Reshaping a minibinder against a TonB C-terminal domain-containing protein

The starting design was a 69-residue minibinder that laid a three-stranded sheet against a helix and a strand of its target, a TonB C-terminal domain-containing protein. All structures and outcomes described here came from computation, and none from experiment.

Target sequence: MASAGNKRTSRRGWRPLAWLLGLLALGSASVSAQDAPAHWMAYAASVSGELQQRLQQEQDPHAQRLLAWLQEHPDAPAPLVVSVWVAGDGAISKLEFDSLGDAQVDADLRAALQATPLPAAPPKDMRQPLRLGLTLTQ

Starting binder sequence: EPELEFGYDENGYAFIIAYVKGELIVWSFKGDKELIERWKKNKKVRELAWRFVNGEISLKEFLREAEKQ

Structure prediction before any mutation:
Amino acid sequence: MASAGNKRTSRRGWRPLAWLLGLLALGSASVSAQDAPAHWMAYAASVSGELQQRLQQEQDPHAQRLLAWLQEHPDAPAPLVVSVWVAGDGAISKLEFDSLGDAQVDADLRAALQATPLPAAPPKDMRQPLRLGLTLTQ
Amino acid sequence: EPELEFGYDENGYAFIIAYVKGELIVWSFKGDKELIERWKKNKKVRELAWRFVNGEISLKEFLREAEKQ
């Protein structure tokens, strides 16, 4: 019952994804997702973590206004779901989400998340977009 | 099951990562290595995660039920 990802040939080369994945015996015939390569899943998690950090930047007025607005709107979506397309240089080329109901707040969210390119480029073979559910901690 | 994984980072976030119907989806929440290493080995937690991914329970309900394990 070792981690489900170790001895299987496709899993035994599981590199510890240093900061991303902590990286697991049946009737699993039910609602299973199809496999994705481990490096796609690692990259996706790294993007989620990066964007989470961006929303918590105390020095970013866009993030701060968004968080303040959310405190006044308990009916806002939780988690906040965004779809992200990443260019080969790491830039977020497209960001889509359902409007929060306020154009300025939508703009603040977009500005906070798209401020800078992501630290790493996506795998060339990875399917996009990445669909991310972000948890807003305030 | 290779299509749903748990992960964590050094910044206090944990992740459920799934590949469902051609979409790569990540949900993030507060958590750390100790929590995730325990959950990934727990059959009940993995089943709860699938129910969440399939929309049968909310993230809040998943977290609440998983913490009882």

The binder's third strand paired with the target's strand, with backbone hydrogen bonds from L24, V26 and S28 to target R131 and G133. Binder F15, I17, Y19, L24 and V26 covered the target helix between W40 and G49. Farther along it, binder N11, Y13 and S28 met the target glutamines Q53, Q56 and Q52. Binder E23 formed a salt bridge with target R131. Each candidate was made from the best design so far, called the template, and compared with it.

The first candidate carried E1D+W27Y. Binder E1 had no steady target contact, and W27, on the third strand, only grazed target P79 and G133. The prediction was that binding went up, and this candidate became the template. D1 rested against target A33, Y27 settled onto P79 and G133, and binder S28 gained a hydrogen bond to target S48. The smaller ring may have fitted better beside the paired strands, although neither change was tested alone.

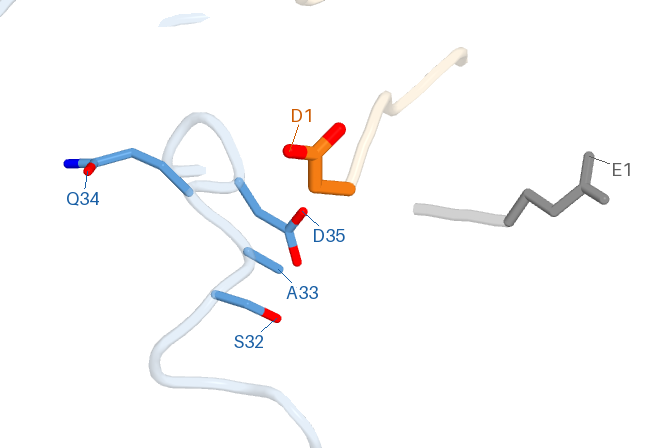
E1D near target A33, Q34 and D35, with the old side chain in gray, the new one in orange and target residues in blue. Each close-up shows one of several predicted models, with close polar atoms joined by dashes; some don't hold up in repeat predictions, and the text doesn't count them.

Next came F15Y+V26I. Binder F15 lay over target A45, S48 and G49, and V26 touched A44, A45, S48 and L132. Given these changes, the candidate was expected to fall far short of the template in binding. I26 kept the valine's contacts, but Y15 lost G49, and binder I17 left target A45 as the pose shifted. Small helix residues allow a close approach, which perhaps left little room for an added hydroxyl or methyl group.

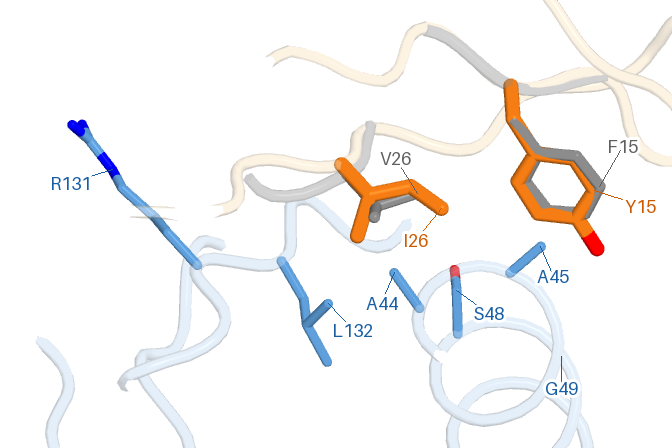
F15Y+V26I against target A44, A45, S48, G49 and L132, with the old binder overlaid on the new pose.

Y27K+K30G altered the third strand, where Y27 lay against target P79 and G133 and K30 brushed T137. In predicted binding, this was a large step backward. No reliable placement of the binder emerged, so there were no new contacts to read. Losing the aromatic ring could have removed useful packing, and flexible glycine could have loosened the strand.

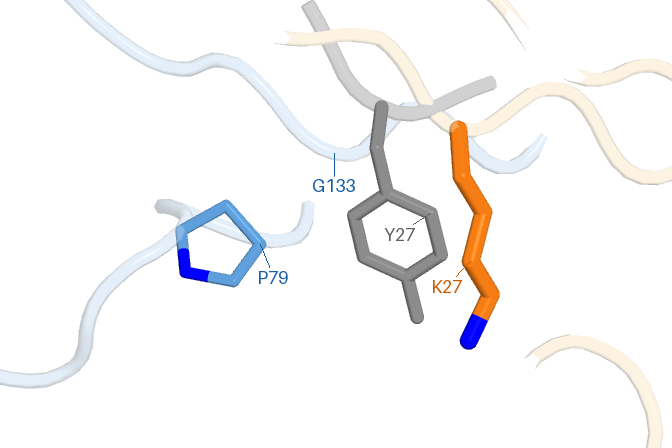
Y27K beside target P79 and G133.

F15L+I17F changed two neighbours on the second strand: F15, over target A45, S48 and G49, and I17, against M41 and A45. Placed in the template, the pair left modelled binding about where it was and was not kept. L15 only skimmed A45, while F17 retained both of the isoleucine's partners. The larger residue might have compensated for the smaller one, or each might simply have been tolerated.

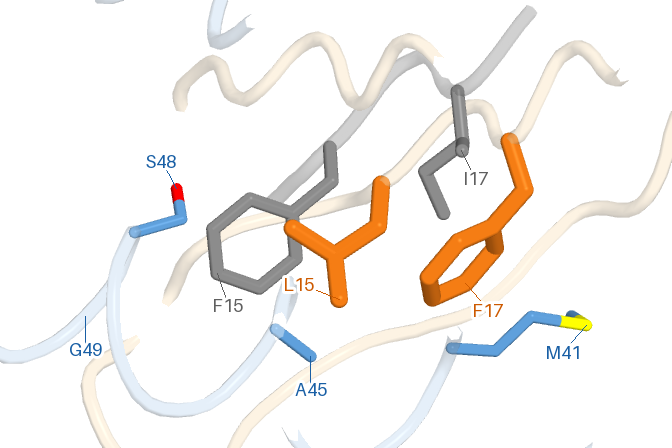
F15L+I17F along target M41, A45, S48 and G49.

D1Q+F15L combined the same replacement of the ring over the helix with a change to D1, which touched target A33. The computed call was that binding stayed roughly flat, and the template stood. Q1 moved to target D35, L15 made only light contact with A45 and S48, and binder Y13 gained hydrogen bonds to target Q52 and Q56. Two neutral results with leucine suggested that position 15 did not strictly need a ring.

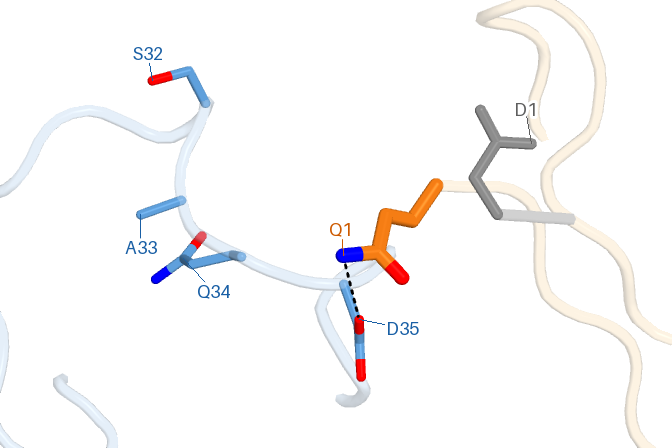
D1Q near target S32, A33, Q34 and D35.

I17R put a long, charged side chain in place of the isoleucine that touched target M41 and A45. This candidate was expected to bind far less well than the template. R17 still reached M41 but lost A45, and binder E3 and E5 both came away from M41. Methionine and alanine offer a charged group no compensation for the water it sheds, which probably made this patch a poor setting for arginine.

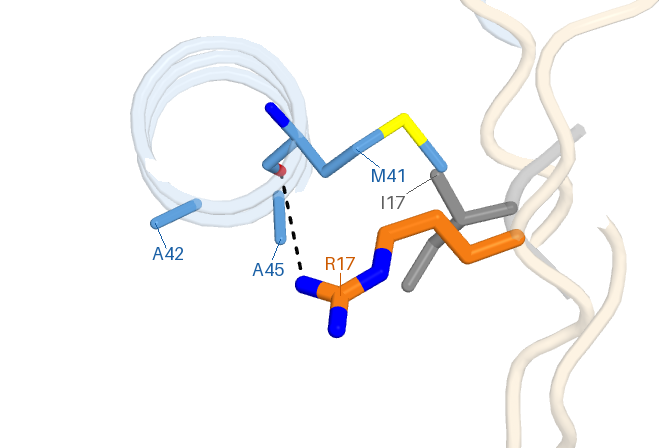
I17R beside target M41, A42 and A45.

P2E+I25W replaced a proline with no steady target contact and a third-strand isoleucine that, in the template, scarcely reached target R131. In predicted binding, the pair was an improvement, and both changes were carried forward. W25 lay against R131, while E2 still had no steady partner. Hydrogen bonds also formed from binder Y13 to target Q56 and from binder Y19 to target R127, though others were lost. A broad indole ring suits the flat, charged end of arginine, making W25 the more plausible contributor, but its effect was not isolated.

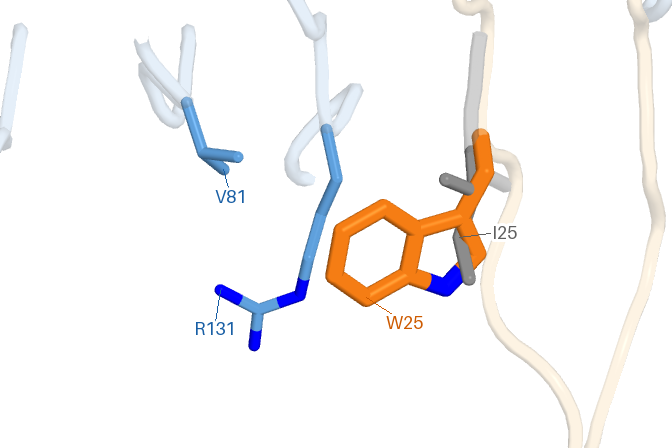
I25W with target V81 and R131.

F15W+V26Y enlarged two residues that shared target A45 and S48, with V26 also making backbone hydrogen bonds to R131 and G133. In the template, these changes shifted predicted binding sharply for the worse. The binder could not be positioned with confidence. As with F15Y+V26I, extra bulk may have held the sheet off the helix and strained the strand pairing.

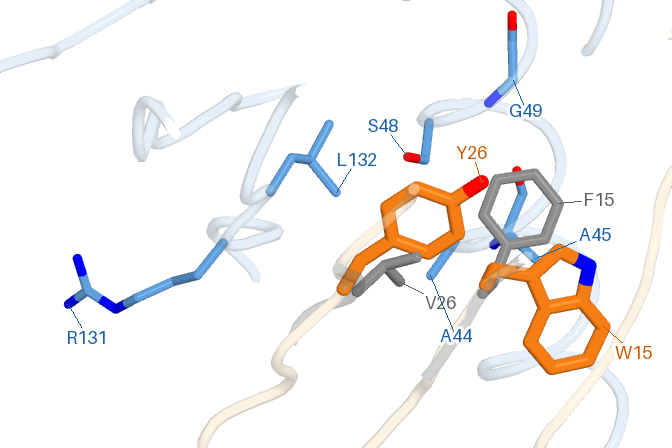
F15W+V26Y overlaid on the earlier design's pose, with target A44, A45, S48, G49, R131 and L132.

E3Y changed a first-strand glutamate that touched target M41 and sat against the similarly charged D35. The prediction here was that binding went down. Y3 contacted target P37 and M41, while binder E5 lost its hold on M41. Removing a repulsion between like charges would ordinarily help, and the contacts did not clearly explain the loss.

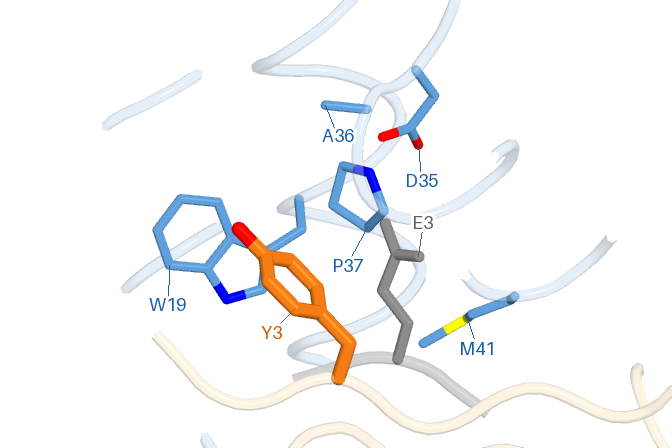
E3Y near target D35, A36, P37 and M41.

Y13S+W25D removed two aromatic side chains. Y13 had leaned on target Q52 and hydrogen-bonded to Q52 and Q56, and W25 had covered target R131. The candidate was expected to trail the template in binding by a wide margin. S13 hardly reached Q52, and binder Y27 lost target G133. D25 did form a salt bridge with R131, but one new charge pair apparently could not repay the loss of both rings.

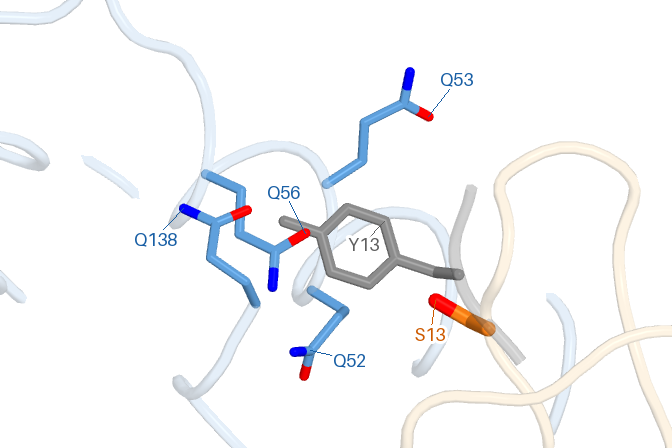
Y13S beside target Q52, Q53 and Q56.

Y13N+S28H changed the same tyrosine, bonded to target Q52 and Q56, along with a serine that hydrogen-bonded to Q52, G133 and T135. For modelled binding, this was a major setback. N13 had no steady contact. H28 kept its backbone's hydrogen bonds and bonded to target S48, but lacked the serine's side-chain bonds to Q52 and G133. Binder F15 and V26 also lost helix contacts. Asparagine may have been too short, and histidine too large for a site so near the strand pairing.

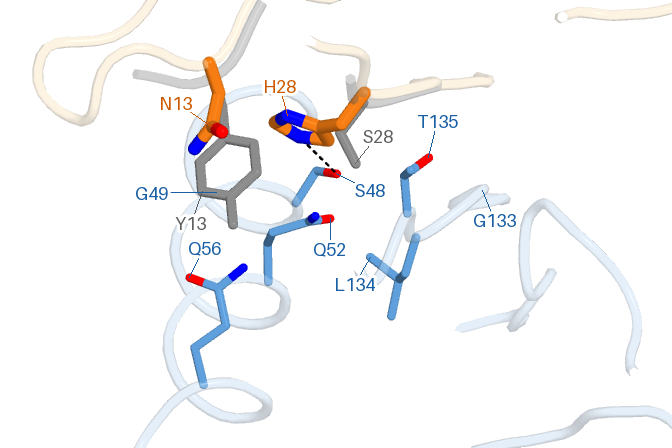
Y13N+S28H among target S48, Q52, Q56, G133 and T135.

I17R was then tried on the template containing E2 and W25, where I17 still touched target M41 and A45. The change moved predicted binding strongly in the unfavorable direction. R17 again kept only M41, while binder F15 lost target S48 and G49 and binder Y19 lost target W40. The same outcome in two backgrounds strengthened the inference that arginine disturbed the nonpolar face covering the helix.

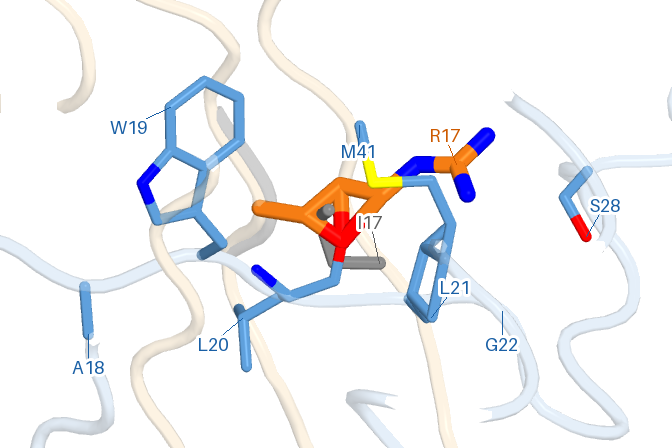
I17R with target M41 and the target segment from A18 to G22, with the old binder overlaid on the new pose.

Y13W enlarged the ring that rested on target Q52 and hydrogen-bonded to Q52 and Q56. The computed call was that binding rose, and this candidate became the template. W13 lay against both Q52 and T135 and made a hydrogen bond to target Q53. Binder S28 regained its bond to target S48, although binder Y19 lost target R127. Here a single change earned the credit, probably because the indole spanned the helix and the loop beyond the target strand while still offering a hydrogen bond donor.

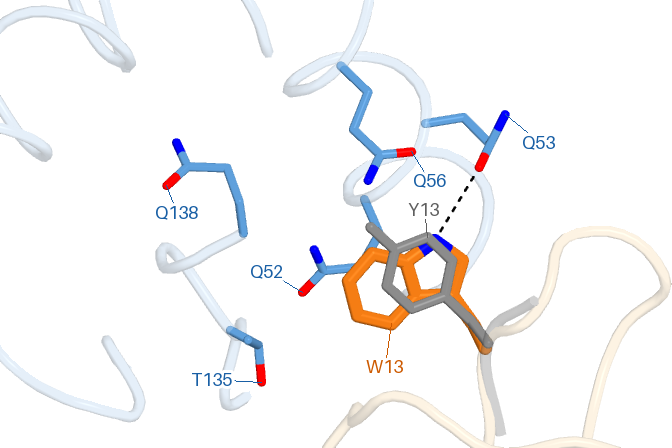
Y13W among target Q52, Q53, Q56 and T135.

E3V+W13Y replaced the glutamate touching target M41 and restored tyrosine where tryptophan met Q52, Q53 and T135. With these changes, binding was expected to fall below that of the template. V3 kept M41, but Y13 retained only the packing against Q52. Undoing the previous gain was the likeliest cause, though valine could also have contributed.

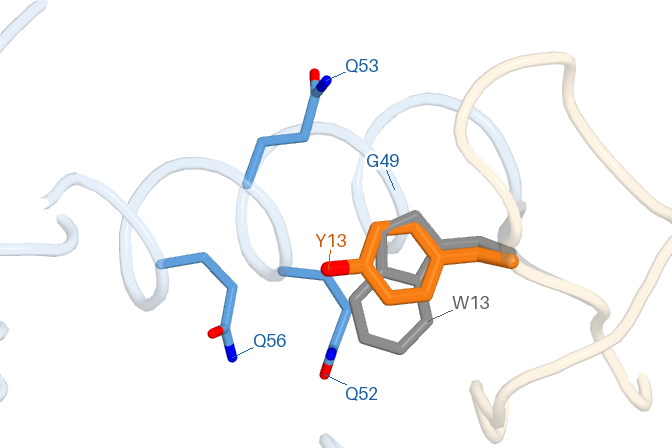
W13Y near target G49, Q52, Q53 and Q56, with the old binder overlaid on the new pose.

E3Q+L59E involved E3, against target M41, and L59, which reached from the binder's third helix to target P79. In predicted binding, the pair was neither a clear gain nor a clear loss, and it was not kept. Q3 touched target D35 and A36 and hydrogen-bonded to the backbone of A36, while E59 stayed on P79. Both sites seemed to accept these polar residues, unless opposing effects cancelled.

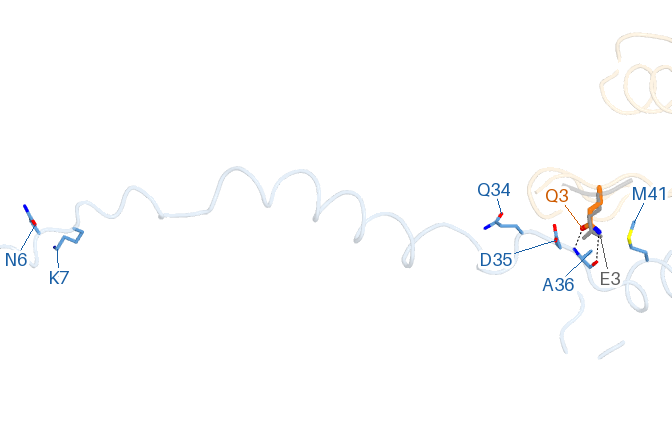
E3Q near target Q34, D35, A36 and M41.

E3Y+I17P changed two residues that touched target M41, with I17 also contacting A45. Introduced into the template, they shifted modelled binding unfavorably. Y3 again met P37 and M41, P17 lost A45, and binder W13 left target T135. Proline lacks the backbone hydrogen used in sheet bonding and may have distorted the second strand. However, E3Y had already been unfavorable alone, so the proline's share was uncertain.

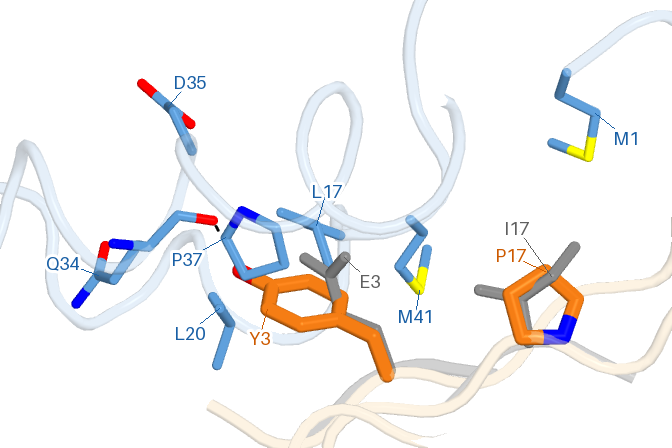
E3Y+I17P near target Q34, D35, P37 and M41, with the old binder overlaid on the new pose.

N11H+L24E changed a loop residue against target Q53 and a third-strand leucine nestled among target W40, M41, M126 and L130. The prediction was that binding dropped steeply. H11 kept Q53. E24 kept W40, M41 and the backbone bond to R131 but lost M126 and L130, and binder W13 again left target T135. A carboxylate in this hydrophobic cluster was the probable cause, although histidine was not tested separately.

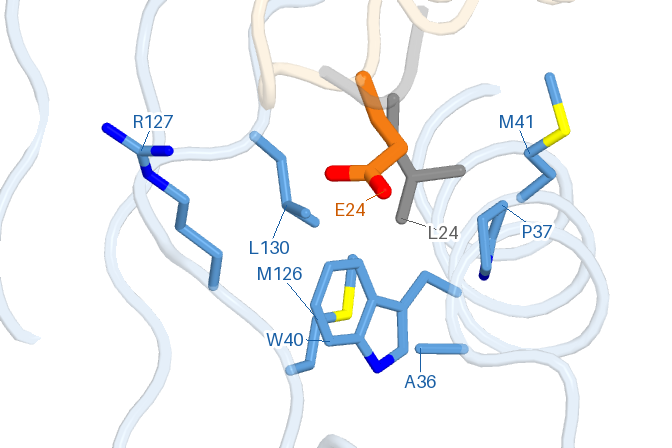
L24E among target W40, M41, M126 and L130.

The best design overall was the template established by Y13W, which carried E1D+P2E+Y13W+I25W+W27Y relative to the start. It was predicted to bind far better than the starting design, and its interface was modelled with confidence.

Final binder sequence: DEELEFGYDENGWAFIIAYVKGELWVYSFKGDKELIERWKKNKKVRELAWRFVNGEISLKEFLREAEKQ

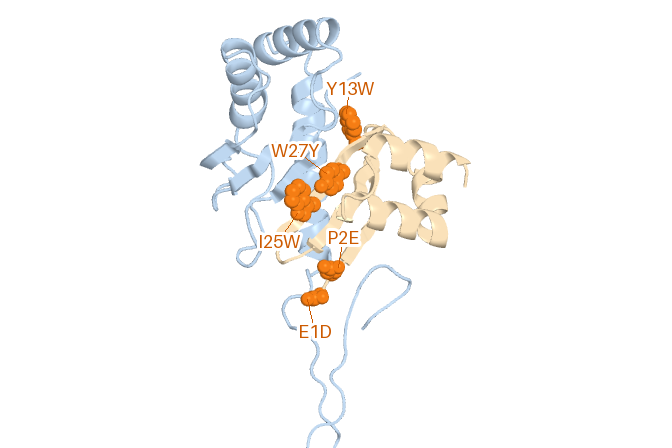
The whole final complex, with the target in pale blue, the binder in pale orange and the side chains that differ from the start as orange spheres.

For this target, the predictions favored a binder whose edge strand paired with target R131 and G133 through positions 24, 26 and 28, with compact nonpolar side chains covering the adjacent helix. That meant leucine at binder position 24 among target W40, M41, M126 and L130, valine at 26, a hydrophobic residue such as isoleucine at 17, and phenylalanine or leucine at 15. A small hydrogen-bonding serine suited position 28.

Around that centre, the predictions favored aromatic binder residues: most clearly tryptophan at 13, against target Q52, Q53 and T135, and, on the evidence of paired changes, tryptophan at 25 on target R131 and tyrosine at 27 by target G133. They argued directly against arginine at binder position 17 and tyrosine at 3. With less certainty, because the changes came in pairs, they also argued against added bulk at 15 and 26, a charge at 24, histidine at 28, proline at 17, glycine at 30, and trading the rings at 13, 25 or 27 for short polar or charged side chains.